The target is a bacterial protein of the nuclear transport factor 2 (NTF2) family, and the sequence may be only one domain of it. The binder is a nanobody, numbered straight along the chain rather than by an antibody scheme. Both structures and outcomes here are computed, not measured: read every effect as a likely but unverified prediction.

Target sequence: MAWYKSTPATTKGRGPMKLKHLLALAVLTTCAWAQNTASARAEDEAAIRKAALDYVEGWYEGNGDRMQAAVHPSLAKRIARTDAATGKTQLQELSAEQLVKYTRDGGGKKTPPAEQVKDVKILDIFQNAATVRAEMAGWVDYMHLAKVDGQWRIVNVLWATKPKK

Starting nanobody: EVQLQASGGGLVQAGGSLRLSCAASGSTSNIESMAWYRQSPGKERELVAKSEGGTTTYADSVKGRFTISNDAAKNTVDLQMNSLKPEDTAVYYCNARVKEDNVDYFLFRNVWGQGTQVTVSS

The site under discussion is a mixed surface of strands, helices and loops. Target residues Trp59, Leu94, Tyr102, Trp139 and Trp159 give it a greasy, aromatic character, while Lys77, Arg81, Lys88 and Lys164 add positive charge around it. The starting nanobody, the first reference, has no pose the model can commit to, so its individual contacts are unknown.

## Trial 1: positions 97 and 109

The substitutions are glutamine in place of Arg97 and proline in place of Arg109, both in CDR3. The result is a predicted tie, and the reference stays. Two positive charges disappear, but neither design has a trustworthy pose, so contacts can't say why this matters so little.

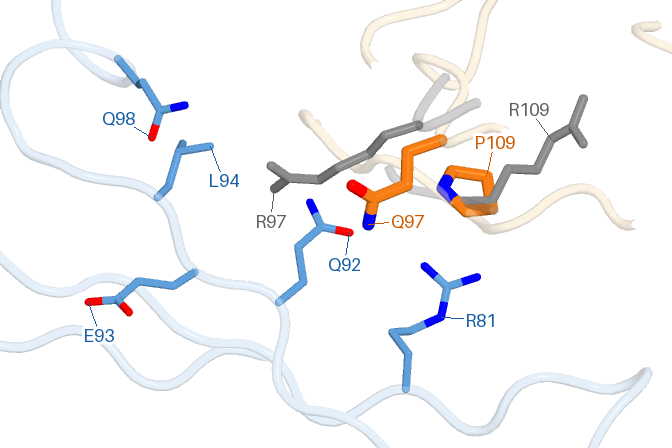
Close-up of glutamine for Arg97 and proline for Arg109, with target residues Arg81, Gln92 and Leu94 among those drawn; the old side chain is gray, the new one orange and the target's residues blue. In every panel, a dashed line is a polar contact in that particular model; the text goes by what most predictions agree on, which may be fewer bonds.

## Trial 2: positions 105 and 107

Tryptophan goes in place of Tyr105 and phenylalanine in place of Leu107, both in CDR3. This pair underperforms the reference in silico, and the reference is kept. Both new side chains are bulkier, which may suit the loop poorly, but no dependable contacts exist before or after to test that.

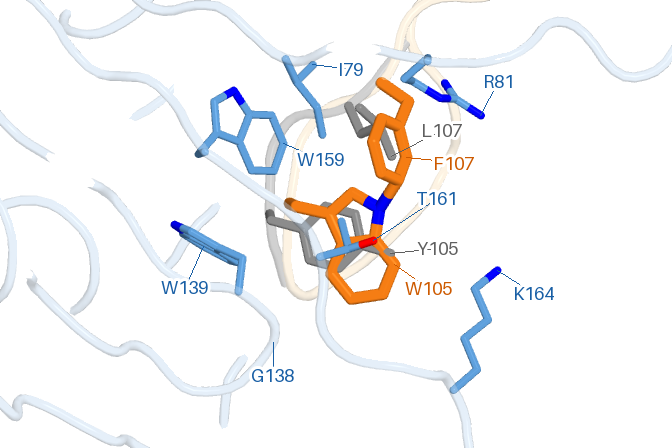
Close-up of tryptophan for Tyr105 and phenylalanine for Leu107, near target residues Ile79, Trp139 and Trp159.

## Trial 3: four CDR3 positions

Here tyrosine replaces Arg97, threonine replaces Asp104, serine replaces Leu107 and isoleucine replaces Phe108. It's a predicted loss, so the reference doesn't change. Serine gives up most of leucine's greasy surface, a plausible cost, though four substitutions together and no reliable pose leave the blame unassigned.

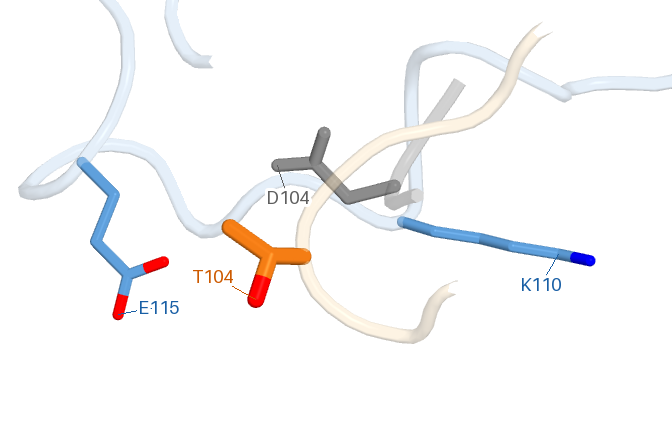
Close-up of threonine for Asp104, with the old binder laid onto the new pose and target residues Lys110 and Glu115 drawn.

## Trial 4: positions 32, 107 and 108

The set is glutamine in place of Glu32 in CDR1, plus tryptophan in place of Leu107 and tyrosine in place of Phe108 in CDR3. The trio underperforms in silico and is dropped. Tryptophan is much larger than leucine, so crowding is a possible reason; the uncertain poses neither support nor exclude it.

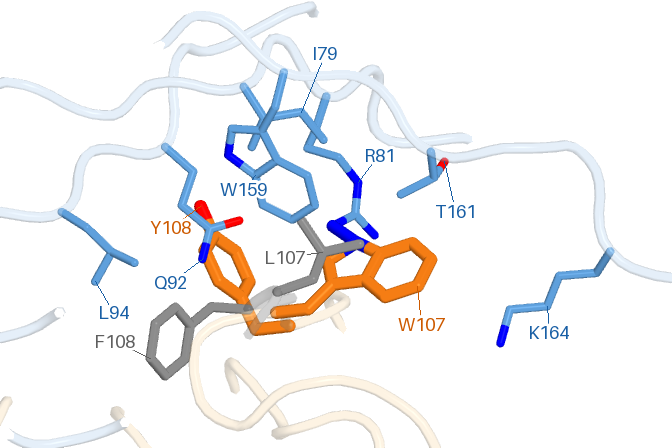
Close-up of tryptophan for Leu107 and tyrosine for Phe108, near target residues Arg81, Leu94 and Trp159.

## Trial 5: the same three positions, charged

Glutamine again replaces Glu32, now with arginine in place of Leu107 and glutamate in place of Phe108. Another predicted loss; the reference stands. Two greasy side chains become charged ones, which probably sit less comfortably beside an aromatic surface. Again, there is no firm contact to check.

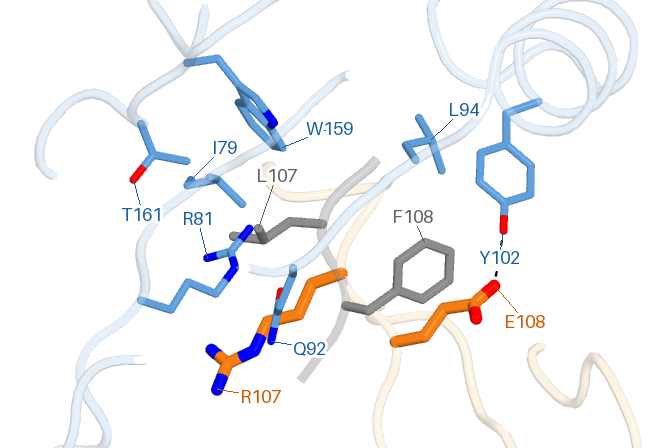
Close-up of arginine for Leu107 and glutamate for Phe108, near target residues Arg81, Leu94, Tyr102 and Trp159.

## Trial 6: positions 107 and 108

Tyrosine takes the place of Leu107 and methionine that of Phe108. The reference outperforms this version in silico and is retained. Both newcomers still offer some greasy surface, so loss of hydrophobicity alone is not an obvious explanation, and the unsettled poses supply no other.

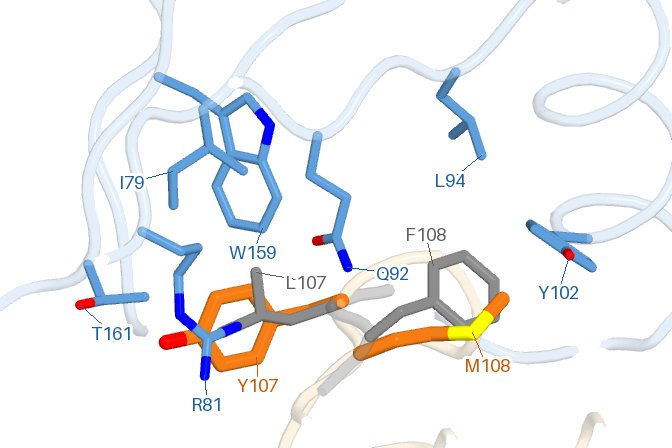
Close-up of tyrosine for Leu107 and methionine for Phe108, near target residues Ile79, Leu94, Tyr102 and Trp159.

## Trial 7: positions 97 and 109 again

Leucine replaces Arg97, and proline replaces Arg109 as in trial 1. This time there is a predicted loss, and the reference remains. Since trial 1 differs only in having glutamine at 97, leucine is predicted to be the poorer choice of the two there, perhaps because it is not polar. No reliable contact confirms it.

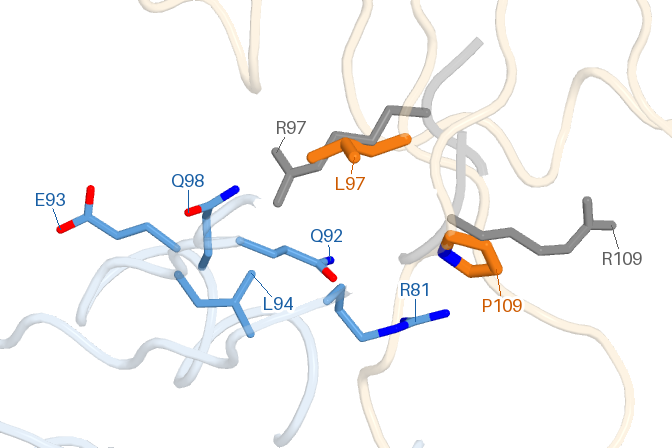
Close-up of leucine for Arg97 and proline for Arg109, with target residues Arg81, Gln92 and Leu94 among those drawn.

## Trial 8: positions 103 and 104

Methionine goes in place of Val103 and proline in place of Asp104, neighbors in CDR3. The pair outperforms the reference in silico and becomes the new reference. A usable pose now appears: Met103 lies against the target's Trp159 and Thr161, and Pro104 nestles against its Trp59 and Trp139. Swapping a charged aspartate for a compact nonpolar residue plausibly suits those tryptophans, though the two substitutions are not separated.

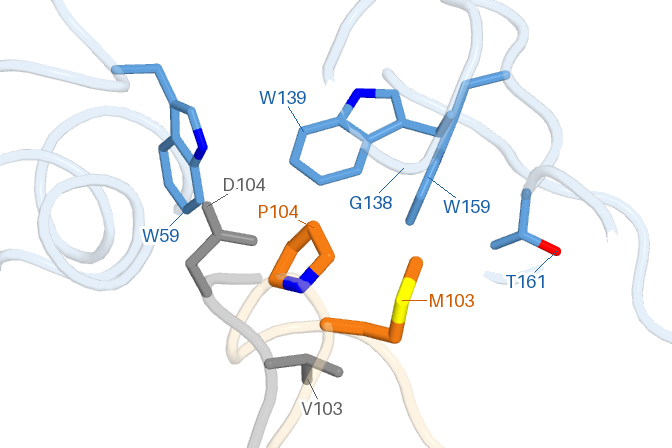
Close-up of proline for Asp104 and methionine for Val103, with the old binder laid onto the new pose and target residues Trp59, Trp139 and Trp159 drawn.

## Trial 9: positions 32, 97, 103 and 104

Four substitutions arrive together: isoleucine in place of Glu32, glycine in place of Arg97, and aspartate in place of both Met103 and Pro104. They bring a predicted loss, and the reference holds. Glu32 and Arg97 have no lasting contact with the target, whereas Met103 and Pro104 cover its tryptophans and Thr161. The new version has no dependable pose. Putting two negative charges where nonpolar side chains sat is a likely contributor.

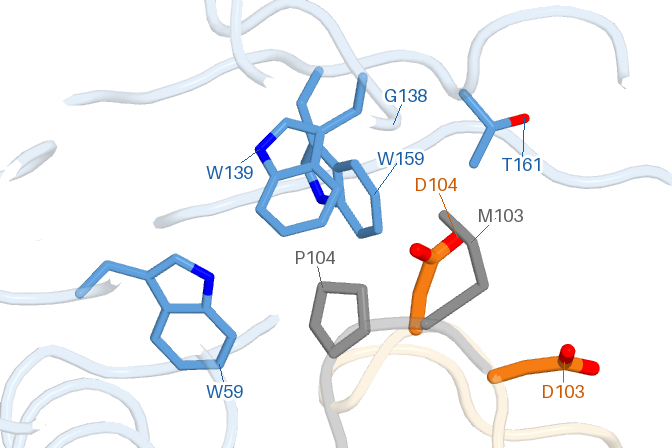
Close-up of aspartate for Pro104 and for Met103, near target residues Trp59, Trp139, Trp159 and Thr161.

## Trial 10: positions 105 and 107

Phenylalanine replaces Tyr105 and arginine replaces Leu107. The predicted loss is large, and the reference is unchanged. In it, Tyr105 rests on the target's Tyr102, and Leu107 on its Ile79, Arg81 and Trp159; with the substitutions, the pose is no longer reliable. Arginine brings a positive charge close to the target's own Arg81, a probable source of repulsion.

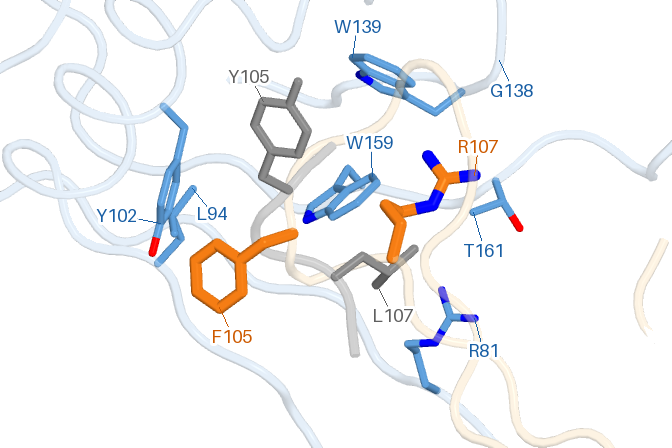
Close-up of phenylalanine for Tyr105 and arginine for Leu107, near target residues Arg81, Tyr102 and Trp159.

## Trial 11: the same pair, polar

Arginine now replaces Tyr105, and serine replaces Leu107. Once more the design falls far behind the reference in silico, and the reference carries on. The same contacts to the target's Tyr102, Ile79, Arg81 and Trp159 are at stake, and again no dependable pose survives. An aromatic ring and a greasy side chain are both lost, which likely weakens the predicted packing.

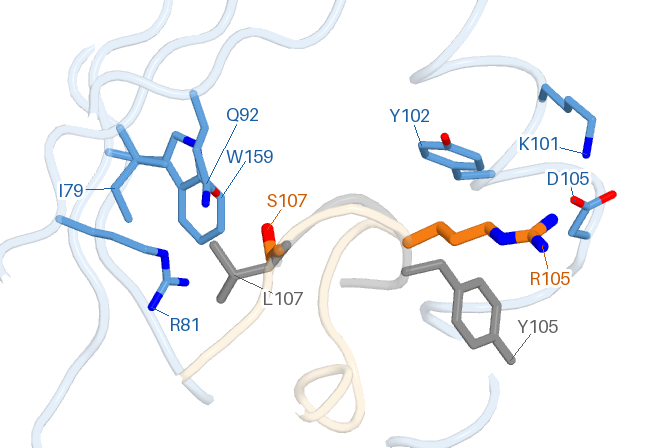
Close-up of arginine for Tyr105 and serine for Leu107, near target residues Ile79, Arg81, Tyr102 and Trp159.

## Trial 12: positions 33, 102, 106 and 108

Alanine replaces Ser33 in CDR1, while in CDR3 aspartate replaces Asn102, proline replaces Phe106 and glutamine replaces Phe108. Together they outperform the reference in silico and form the new one. Asp102 gains a salt bridge with the target's Lys164, a natural pairing of opposite charges. Pro106 keeps Phe106's contact with the target's Tyr102 but gives up Leu94. At 108 the backbone hydrogen bond to Gln92 persists, and position 33 touches nothing steadily either way. Credit belongs to the set.

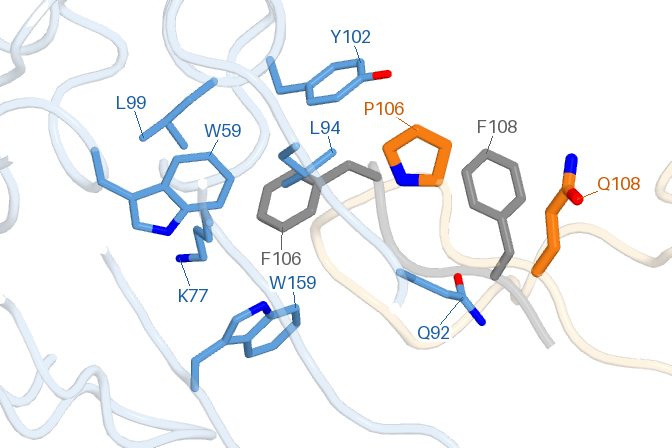
Close-up of proline for Phe106 and glutamine for Phe108, near target residues Gln92, Leu94 and Tyr102.

## Trial 13: positions 32, 34 and 100

Lysine goes in place of Glu32 and arginine in place of Met34, both in CDR1, with aspartate in place of Glu100 in CDR3. The result is a predicted gain, and this is the new reference. Asp100 keeps the salt bridge Glu100 made with the target's Arg81, as expected when the charge is conserved. Elsewhere, Met103 also reaches Arg81, Pro104 reaches Trp159, and the backbone of Gln108 bonds to Arg81. The CDR1 residues have no steady contact, so their share is unclear.

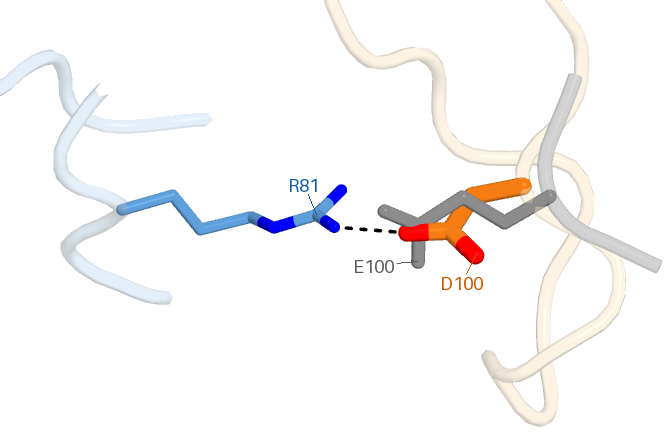
Close-up of aspartate for Glu100, with target residue Arg81 drawn.

## Trial 14: positions 102, 104, 107 and 108

Tyrosine replaces Asp102, serine replaces Pro104, phenylalanine replaces Leu107 and glutamate replaces Gln108. A large predicted loss follows, and the reference stays. Asp102's salt bridge with Lys164 disappears, although the new tyrosine touches Ile79, Arg81, Trp159 and Thr161. Ser104 leaves Trp139 and Trp159, keeping Trp59 and adding Gly107. Phe107 retains leucine's contacts and adds Ile79, while the backbone of Glu108 loses its bond to Arg81. The lost charge pairing may matter, but contact gains elsewhere make the size of the drop hard to explain.

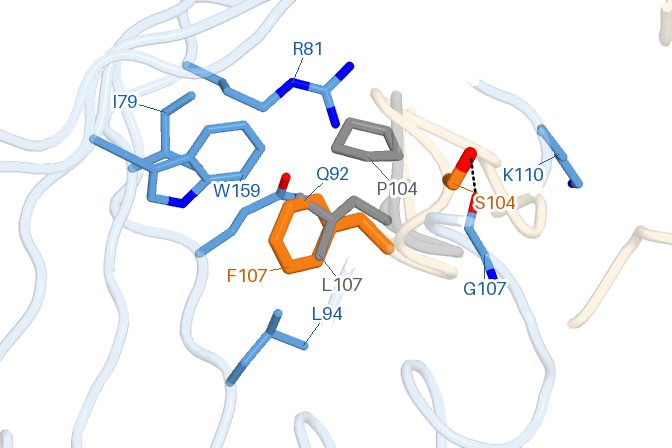
Close-up of phenylalanine for Leu107 and serine for Pro104, near target residues Ile79, Leu94, Gly107 and Trp159.

## Trial 15: positions 104 and 106

Phenylalanine stands in place of Pro104 and isoleucine in place of Pro106. The pair underperforms in silico, so the reference is kept. Phe104 still meets the target's Trp59 and Trp139, adds Gly107 and Lys110, but loses Trp159; Ile106 adds Trp59 and Leu94 to Tyr102. Meanwhile Tyr105 loses Trp59 and its hydrogen bond to Lys77. The bulkier side chains may be displacing their neighbors.

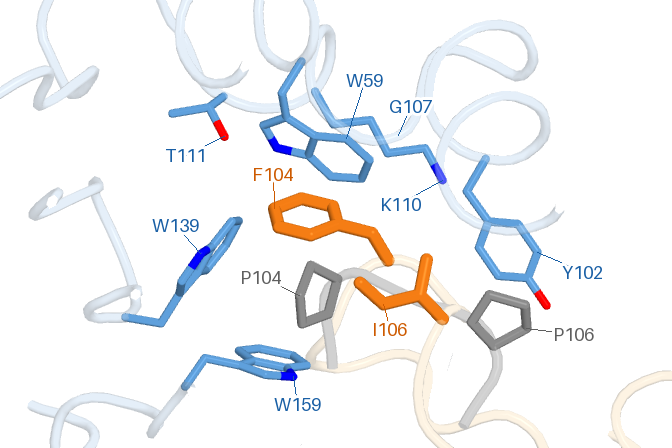
Close-up of phenylalanine for Pro104 and isoleucine for Pro106, near target residues Trp59, Tyr102, Lys110 and Trp139.

## Trial 16: positions 102 and 105

Tyrosine replaces Asp102 and leucine replaces Tyr105. This design lands far below the reference in silico, which remains in place. The salt bridge to Lys164 goes, and the new tyrosine finds no steady partner. Leu105 still covers Trp59, Leu94, Tyr102 and Trp159 on the target, but it cannot make Tyr105's side-chain hydrogen bond to Lys77. Asp100 also loses Arg81. Fewer polar and charged links probably contribute to the loss.

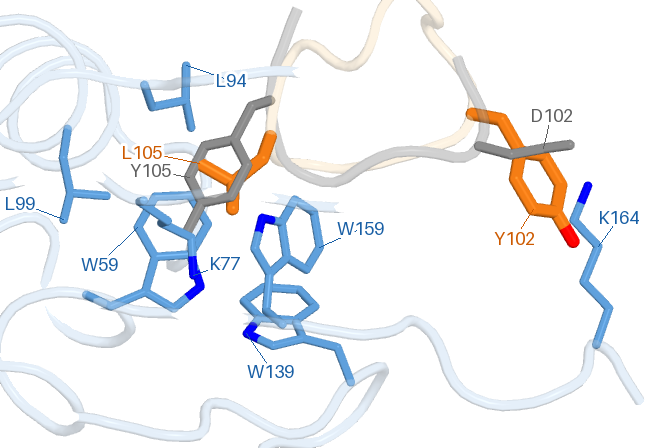
Close-up of leucine for Tyr105 and tyrosine for Asp102, near target residues Trp59, Lys77, Trp159 and Lys164.

## Trial 17: positions 105 and 107

Tryptophan goes in place of Tyr105 and glutamine in place of Leu107. There is a large predicted loss, and the reference does not move. Tyr105's broad contact, including Lys77, and Leu107's packing against Gln92, Leu94 and Trp159 give way to an unreliable pose. Polar glutamine is likely a poorer match for that greasy patch.

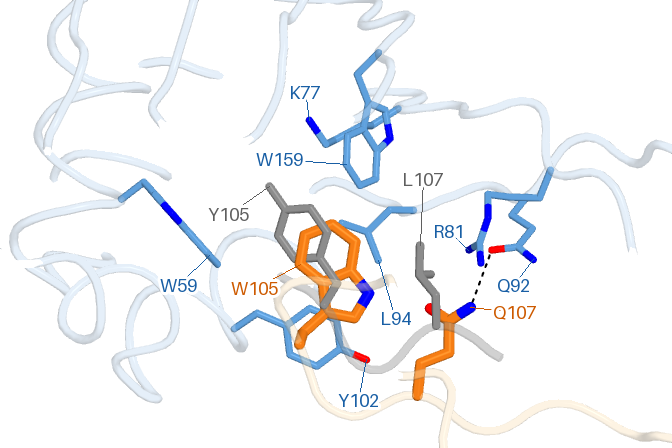
Close-up of tryptophan for Tyr105 and glutamine for Leu107, near target residues Lys77, Leu94, Tyr102 and Trp159.

## The final design

The best design overall is the one from trial 13, predicted to be far better than the start, with moderate confidence in its interface.

Final nanobody: EVQLQASGGGLVQAGGSLRLSCAASGSTSNIKARAWYRQSPGKERELVAKSEGGTTTYADSVKGRFTISNDAAKNTVDLQMNSLKPEDTAVYYCNARVKDDDMPYPLQRNVWGQGTQVTVSS

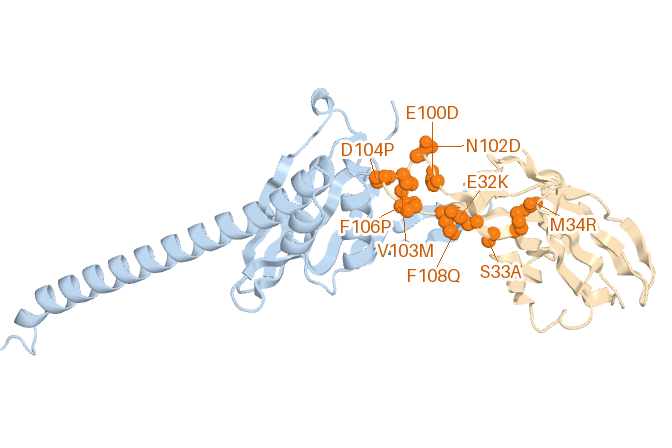
The whole final complex, with the target pale blue, the binder pale orange and the side chains that differ from the start shown as orange spheres.

## What this target favors in a binder

The predictions favor a CDR3 that is greasy in the middle and acidic before it. Positions 103 and 104 suit methionine and proline against the target's tryptophans; aspartate at both does worse, as do threonine, serine and phenylalanine at 104, always alongside other changes. Position 105 favors tyrosine, which combines an aromatic ring with a hydrogen bond to Lys77. Position 107 favors leucine: larger, polar and charged replacements all lose, though never tested alone.

Acids at 100 and 102 pair with Arg81 and Lys164, and both trials that put tyrosine at 102 lose heavily, again in company. Proline at 106 and glutamine at 108 belong to the best design, but their own contributions are not isolated. The framework helps too: Glu44 pairs with Lys88, while Asn110 and Trp112 hydrogen-bond to Asp83.

What to avoid, on these predictions, is charge at 103, 104 or 107, and trading away the tyrosine at 105 or the acid at 102. The CDR1 changes show no steady contacts, so they offer no clear lesson.